Biochemist: What surface of the target does this antibody Fv cover?

Structural biologist: Two helices, a short loop and the adjoining strand of Paramecium acylphosphatase. Every structure and effect we discuss is computed, not measured.

Biochemist: Here is the target: MIKKYFSFDFQVIGKVQGVFFRKFTKEQGTNLGLVGWVENQKDGSVKGVAQGDQKKCEEMIHWLSNVGSPKSKIEKMIKTNEREIDKLQYKDFSVRDDKKQK

And the starting design: VH: QVQLQQSGPELVRPGVSVKISCKGSGHDSDFYFSHWVRQSHVKSLEWIGVIALNLGNTNYNQRFKGKATMTVDKSSSTAYLELARLTSEDSAIYYCSRLEFYSFSQKVYWGQGTTLTVSS VL: DIMLTQSPLSLPVSLGDQASISCRSSQGFDDGTVVNYYEWYLQKPGQSPKLLIYKVSNRASGVPDRFSGSGSGTDFILKISRVEAEDLGVYYCFQSRSQRPTFGGGTKLEIK

Predicted structure:
Amino acid sequence: MIKKYFSFDFQVIGKVQGVFFRKFTKEQGTNLGLVGWVENQKDGSVKGVAQGDQKKCEEMIHWLSNVGSPKSKIEKMIKTNEREIDKLQYKDFSVRDDKKQK
Amino acid sequence: QVQLQQSGPELVRPGVSVKISCKGSGHDSDFYFSHWVRQSHVKSLEWIGVIALNLGNTNYNQRFKGKATMTVDKSSSTAYLELARLTSEDSAIYYCSRLEFYSFSQKVYWGQGTTLTVSS
Amino acid sequence: DIMLTQSPLSLPVSLGDQASISCRSSQGFDDGTVVNYYEWYLQKPGQSPKLLIYKVSNRASGVPDRFSGSGSGTDFILKISRVEAEDLGVYYCFQSRSQRPTFGGGTKLEIK
Repeated sequence: MIKKYFSFDFQVIGKVQGVFFRKFTKEQGTNLGLVGWVENQKDGSVKGVAQGDQKKCEEMIHWLSNVGSPKSKIEKMIKTNEREIDKLQYKDFSVRDDKKQK
Repeated sequence: QVQLQQSGPELVRPGVSVKISCKGSGHDSDFYFSHWVRQSHVKSLEWIGVIALNLGNTNYNQRFKGKATMTVDKSSSTAYLELARLTSEDSAIYYCSRLEFYSFSQKVYWGQGTTLTVSS
Repeated sequence: DIMLTQSPLSLPVSLGDQASISCRSSQGFDDGTVVNYYEWYLQKPGQSPKLLIYKVSNRASGVPDRFSGSGSGTDFILKISRVEAEDLGVYYCFQSRSQRPTFGGGTKLEIK
């Protein structure tokens, strides 16, 4: 039996920077047993990748769409590159620092 | 068989607070999202907010900020909605609902509703 | 901020009729990359709402195949191919894509 995982990319638009959004995303992703990463974008959005069990990915999608961090205000959640994968491509769920400036 | 049991009806005076409970049973200890919705004759169904049971963090409809406070007790699988500074405009049926995800579907469970009457 | 306008507000039918209920959204949902949580609920008298359709067109578990959902852009439709007595009640559309969830005002399906 070959175990299948799911992978999706996300971009969250709204009041999502300066509100601990990345910290809570890492905590939620880790608690769901997902791997991937989350990063602030220059345009004010937050982007990332989540991979793992399909049920847990759906729970993560709901969290990213409707819950977020306590002070966040989510305007739009964009889901792309959704696919089945045979192997997880990350070892944990990590926060990436803002390195787009300089 | 997930079942959501809400606390009984409330008849209260304006200005007081009330706390409504929603106890879940028949589910796994998986992560849940608990939503609160109210229904009145004037506004029909209004979404109040959502609380994530695993982290306790919340997202409120701005119209209910300061009015509603959502909390959870994980040990009893009970979600709470506290409503403050009640007025007759808060008279409604208050529902809790929970989302459960499966590989090929999702399920939404609803409590039976709690009728709140704020009489002047 | 997304308003859902349902029509008609009341839909009288005879048993066996086809019924069609419309829901118009103030903002479009046609971006295939945007998460789309568009649903239909039925509420019978004295009961809590029950999910009929999720993600625009998927029937929830236990929902008969005479119910179908469709739509794109701002326009969404619930169809009942042959109304039965158990289908009577108030139908609500609902959206929860990446914005505050909102419900339509309801459509009462009732006997002529």

Structural biologist: Numbering is sequential along each chain. H: and L: mark the antibody's heavy and light chains; unprefixed residues are the target's.

Biochemist: The first trial combines L:T33->N and L:S98->G. Is predicted binding up, down or flat?

Structural biologist: Up. L:N33 keeps the threonine's backbone hydrogen bond to K79 and packing against T80. L:S98 contacts K76 and M77, whereas L:G98 hydrogen-bonds through its backbone to S65 and N66, and L:Q99 gains bonds to V67 and S72. Glycine may let the loop settle differently, though neither mutation is isolated. Both enter the baseline, our best design so far.

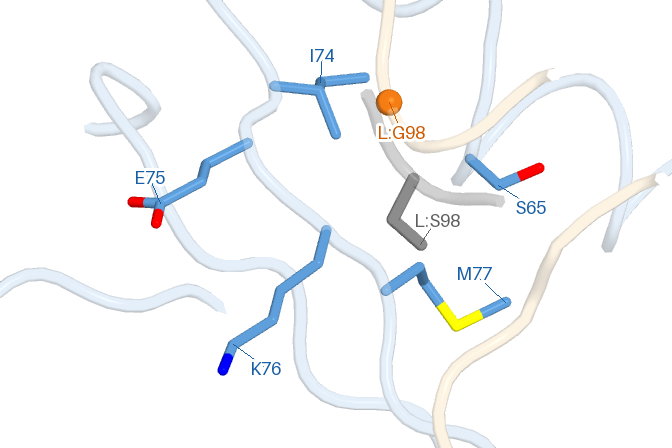
L:S98->G near S65, K76 and M77, with the old side chain gray, the new one orange and target residues blue. In every panel, a dashed line is a polar contact in that particular model; the text goes by what most predictions agree on, which may be fewer bonds.

Biochemist: How would you characterise the effect of H:F101->L, L:N33->W and L:V34->L?

Structural biologist: Very unfavourable: predicted binding suffers badly. In the baseline, H:F101 rests against E58, E59 and H62, L:N33 meets the strand at K79, and L:V34 touches K76. The variant has no reliable placement, so I cannot single out a cause.

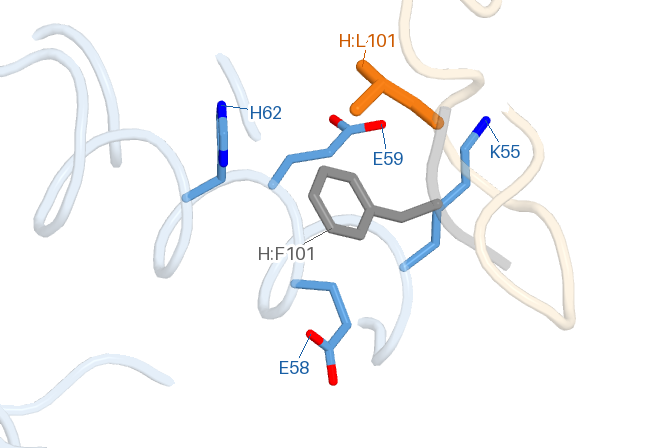
H:F101->L beside E58, E59 and H62, overlaid on the baseline pose.

Biochemist: Would a variant with H:F31->K, H:A52->V and H:L55->K be preferred over the baseline?

Structural biologist: No, the baseline is predicted to bind far better. H:F31 lies against L32, H:L55 against E27 and Q28, and H:A52 grazes W63 and V67. Replacing two hydrophobic contacts with charges may be costly, but the variant's position is too uncertain to tell.

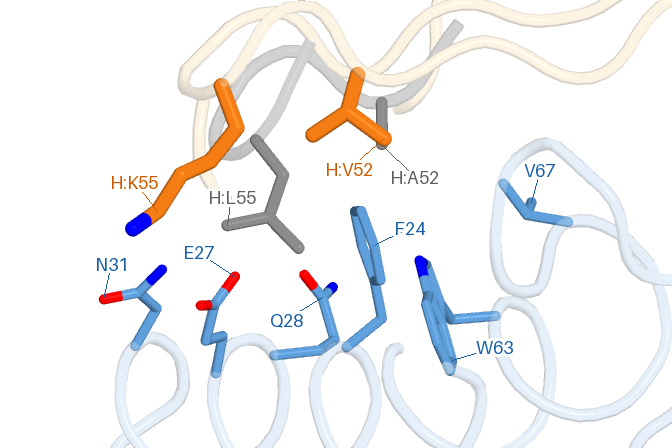
H:L55->K and H:A52->V near E27, Q28, W63 and V67, overlaid on the baseline pose.

Biochemist: Which way does the prediction go after H:D28->A, H:V50->D and L:N33->V?

Structural biologist: Sharply down. H:D28 only brushes K55, L:N33 contacts K79 and T80, and H:V50 sits against V67. No dependable new pose emerges. One suspect is the aspartate, since burying a charge against valine costs hydration.

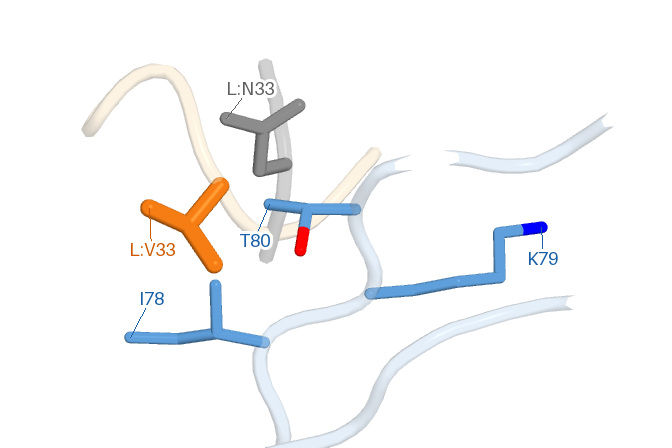
L:N33->V beside K79 and T80, overlaid on the baseline pose.

Biochemist: What is the effect of H:N59->L, H:F101->H and L:R97->H?

Structural biologist: Strongly unfavourable for predicted binding. H:N59 hydrogen-bonds to the N66 backbone, which a leucine side chain cannot do. The other mutations disturb H:F101 on the helix and L:R97 against K76. The variant cannot be placed with confidence, leaving the cause open.

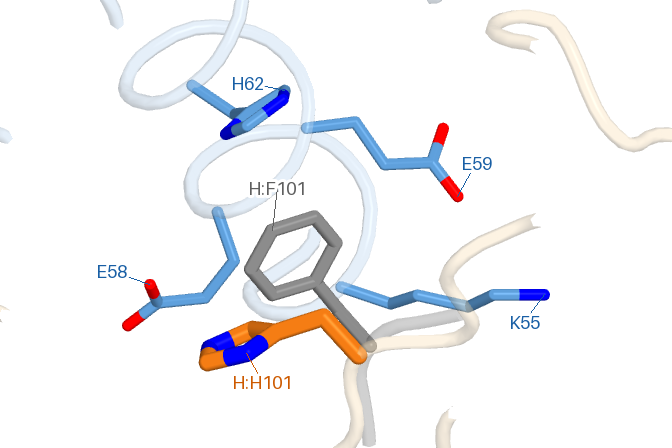
H:F101->H near E58, E59 and H62, overlaid on the baseline pose.

Biochemist: Would L:Y37->F with L:K55->S be preferred?

Structural biologist: No, the baseline is expected to bind better. L:F37 keeps the tyrosine's contact with N66 but loses H62. L:K55 forms a salt bridge with E58, while the short, neutral serine makes no lasting contact. Either loss could matter.

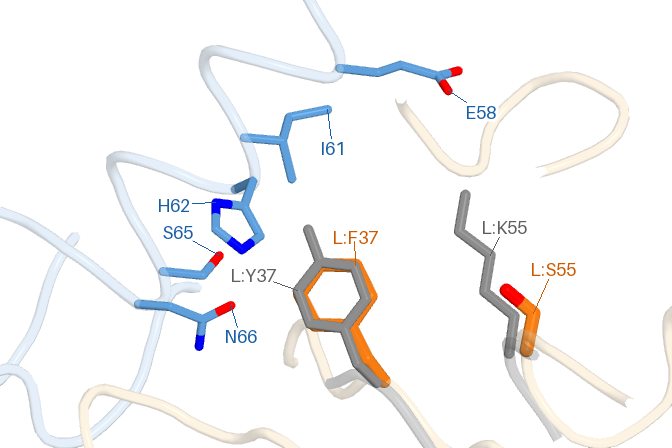
L:Y37->F and L:K55->S near E58, H62 and N66.

Biochemist: Up, down or flat for H:L55->Y and L:V35->F?

Structural biologist: Far down, by prediction. H:L55 leans on E27 and Q28. L:V35 nestles among I61, S65, M77 and K79, pairing its backbone with that of M77. Aromatic rings may crowd these sites, although no trustworthy pose is available to show it.

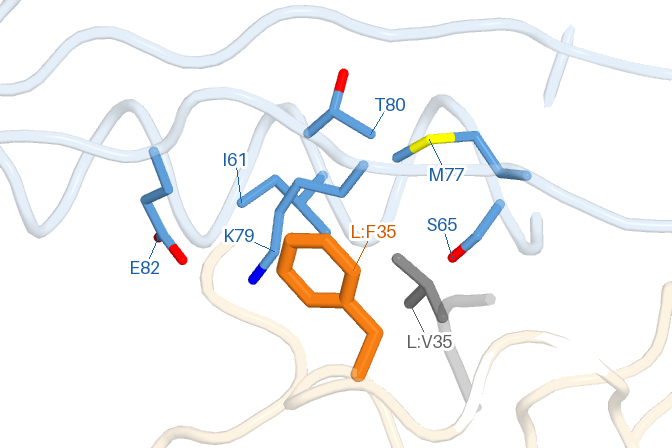
L:V35->F among I61, S65, M77 and K79, overlaid on the baseline pose.

Biochemist: Characterise the effect of H:F31->V, H:F101->L and L:P101->N.

Structural biologist: Very favourable: predicted binding improves greatly. H:V31 keeps the L32 contact and adds E59. H:L101 retains E58, E59 and H62 and adds a backbone hydrogen bond to K55. L:N101 hydrogen-bonds to N66, where proline has no stable contact. Smaller hydrophobic side chains may seat the loops better, but credit cannot be divided. H:F101->L also appears in the second trial, so its partners evidently matter. All three join the baseline.

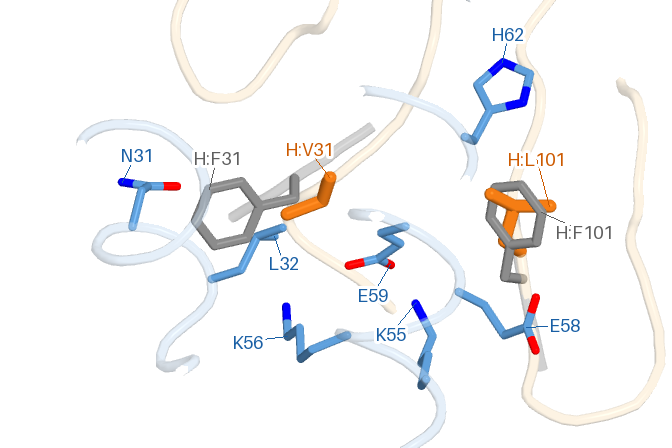
H:F101->L and H:F31->V near L32, K55, E58, E59 and H62.

Biochemist: Would H:D30->E with L:K55->W beat that baseline?

Structural biologist: No, it is predicted to bind far worse. H:D30 forms a salt bridge with K56, which the longer glutamate loses despite its identical charge. L:K55 only grazes E58 in this baseline, and tryptophan finds no lasting partner. The acid's reach may matter, as may the ring's bulk.

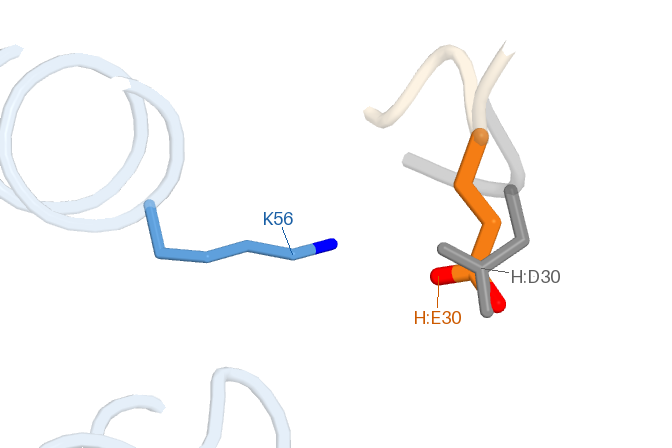
H:D30->E beside K56.

Biochemist: Where does predicted binding go with H:Y102->N and L:D30->G?

Structural biologist: Down. H:Y102 lies against K55, while the smaller asparagine just skims K55 and E58. Glycine removes the salt bridge from L:D30 to K76. H:D30 gains a bridge to K55, apparently not enough to compensate.

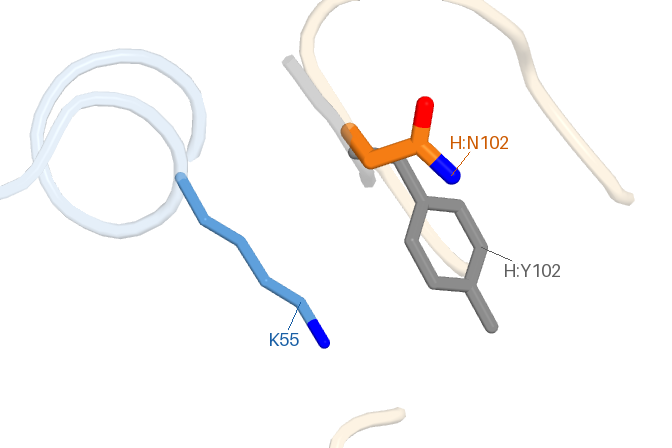
H:Y102->N beside K55.

Biochemist: What effect do H:V31->Y and H:N54->D have?

Structural biologist: A very unfavourable one on predicted binding. Tyrosine keeps L32, trades E59 for K56 and hydrogen-bonds to the N31 backbone. H:N54 bonds to both Q28 and N31, but aspartate, lacking the amide's donor, keeps only Q28. The H:D30 bridge to K56 also goes, so the new contacts may come at their neighbours' expense.

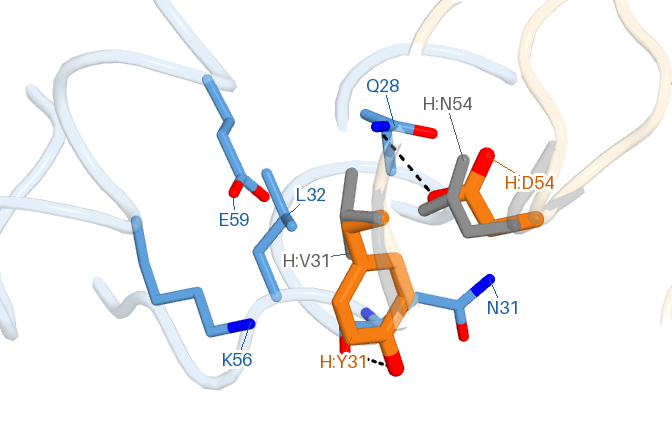
H:V31->Y and H:N54->D near Q28, N31, L32, K56 and E59.

Biochemist: Would you prefer H:L55->F with H:S103->G to the baseline?

Structural biologist: No, the baseline's predicted binding is far better. Leucine covers E27, Q28 and N31, whereas phenylalanine shifts from E27 toward L32. H:G103 gives up the serine's Q54 contact for a backbone bond to E58. H:V31 loses L32 and H:F33 loses W63, suggesting that the ring unsettles nearby packing, though glycine could contribute.

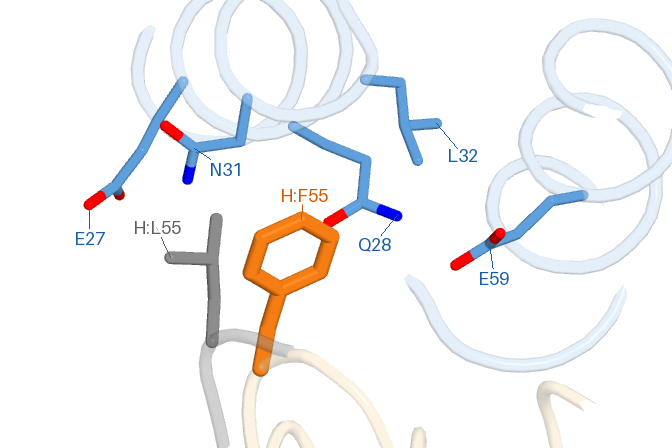
H:L55->F near E27, Q28, N31 and L32.

Biochemist: Up, down or flat after H:Y102->F and L:N101->R?

Structural biologist: Steeply down in the prediction. L:R101 merely brushes N66, where asparagine makes a hydrogen bond. H:F102 contacts F24, E27 and Q28 instead of K55, and H:V31 loses L32 and E59. That implies a repositioned binder, perhaps because the long arginine fits poorly.

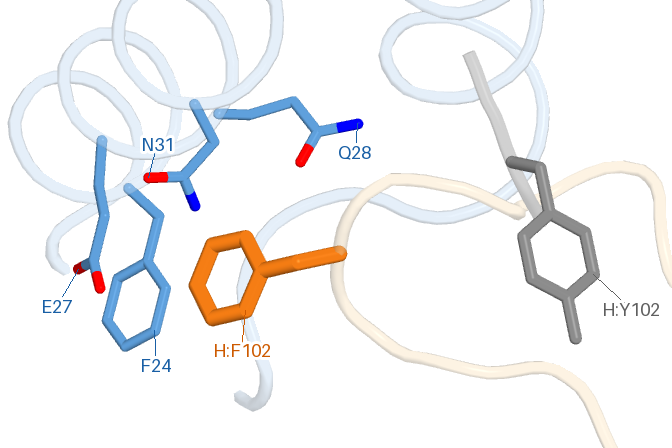
H:Y102->F near F24, E27 and Q28, with the baseline overlaid on the variant's pose.

Biochemist: How would you describe the effect of H:F104->M and L:S96->K?

Structural biologist: Unfavourable: modelled binding suffers. H:F104 rests on Q54, but the flexible methionine holds no contact. L:S96 hydrogen-bonds to N66, while lysine only skims H62 and N66. Again, a long cation seems a poor substitute for a short polar group here, though it is not tested alone.

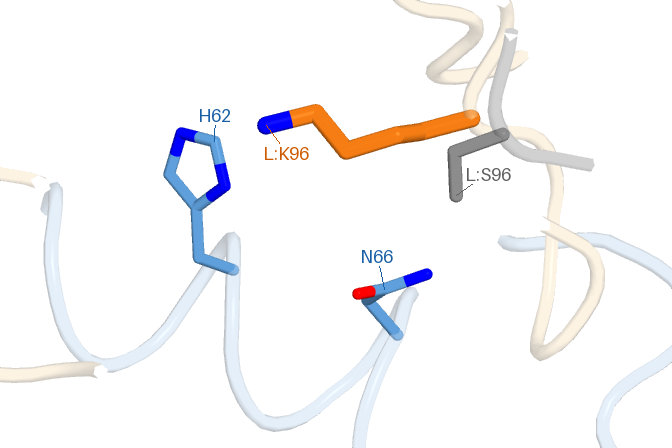
L:S96->K near H62 and N66.

Biochemist: Would H:N54->L with H:L101->E be preferred?

Structural biologist: No, the baseline is expected to bind far better. H:L54 touches N31 and L32 but forfeits the hydrogen bonds to Q28 and N31. H:E101 bonds to H62, yet loses the leucine's packing and its backbone bond to K55. A carboxylate near E58 and E59 probably also meets repulsion.

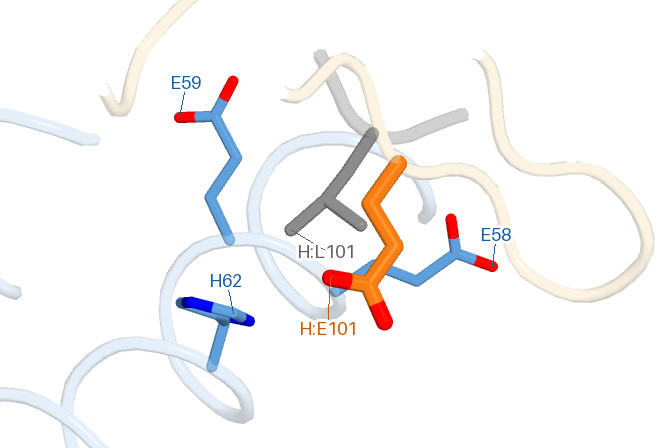
H:L101->E near E58, E59 and H62.

Biochemist: Which way does predicted binding move with H:L53->N and L:R97->L?

Structural biologist: Up. Neither residue at H:53 holds a target contact. L:R97 only grazes E75, whereas leucine packs against K76, and L:R100 gains a bond to the E75 backbone. Leucine plausibly suits the lysine's hydrocarbon stem without opposing its charge, though an indirect contribution from H:N53 is possible. The gain comes despite losing the L:D30 salt bridge and a bond from L:Y37 to H62. Both mutations are kept.

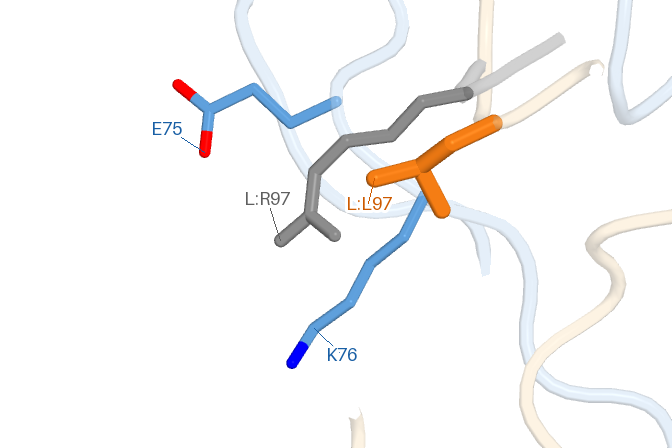
L:R97->L near E75 and K76.

Biochemist: Which design is best overall?

Structural biologist: That one, with a confidently modelled interface and far better predicted binding than the start. It carries H:F31->V, H:L53->N, H:F101->L, L:T33->N, L:R97->L, L:S98->G and L:P101->N.

Its sequence is: VH: QVQLQQSGPELVRPGVSVKISCKGSGHDSDVYFSHWVRQSHVKSLEWIGVIANNLGNTNYNQRFKGKATMTVDKSSSTAYLELARLTSEDSAIYYCSRLELYSFSQKVYWGQGTTLTVSS VL: DIMLTQSPLSLPVSLGDQASISCRSSQGFDDGNVVNYYEWYLQKPGQSPKLLIYKVSNRASGVPDRFSGSGSGTDFILKISRVEAEDLGVYYCFQSLGQRNTFGGGTKLEIK

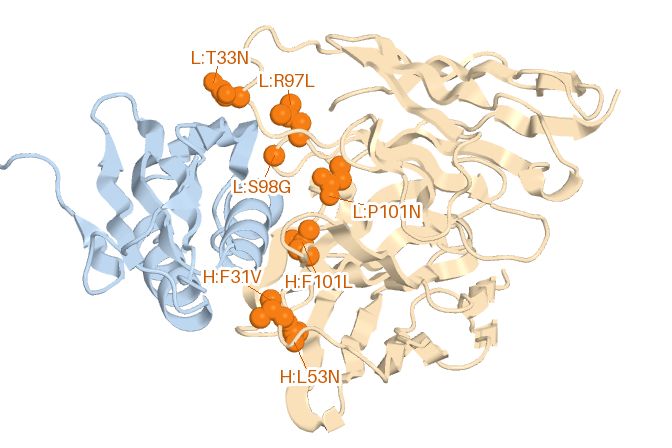
The whole final complex, with the target pale blue, the binder pale orange and side chains that differ from the start as orange spheres.

Biochemist: So what does this target want from a binder?

Structural biologist: On the helices, the predictions favour compact hydrophobic side chains: H:V31 against L32 and E59, H:L55 against E27 and N31, and H:L101 across E58, E59 and H62. Aromatics remain at H:F33, over H62, W63 and V67, and at H:Y102 and H:F104, against K55 and Q54. Short amides supply hydrogen bonds, from H:N54 to Q28 and N31 and from L:N101 to N66. H:D30 and L:K55 pair with K56 and E58.

Along the strand, they favour backbone pairing through L:N33, L:V35 and L:Q99, with L:L97 against K76 and glycine at L:98.

They argue against aromatics at H:55 or L:35, long cations beside N66, acids at H:50 or H:101, and replacing H:N54. Every trial combines mutations, so each preference for a single position remains an inference.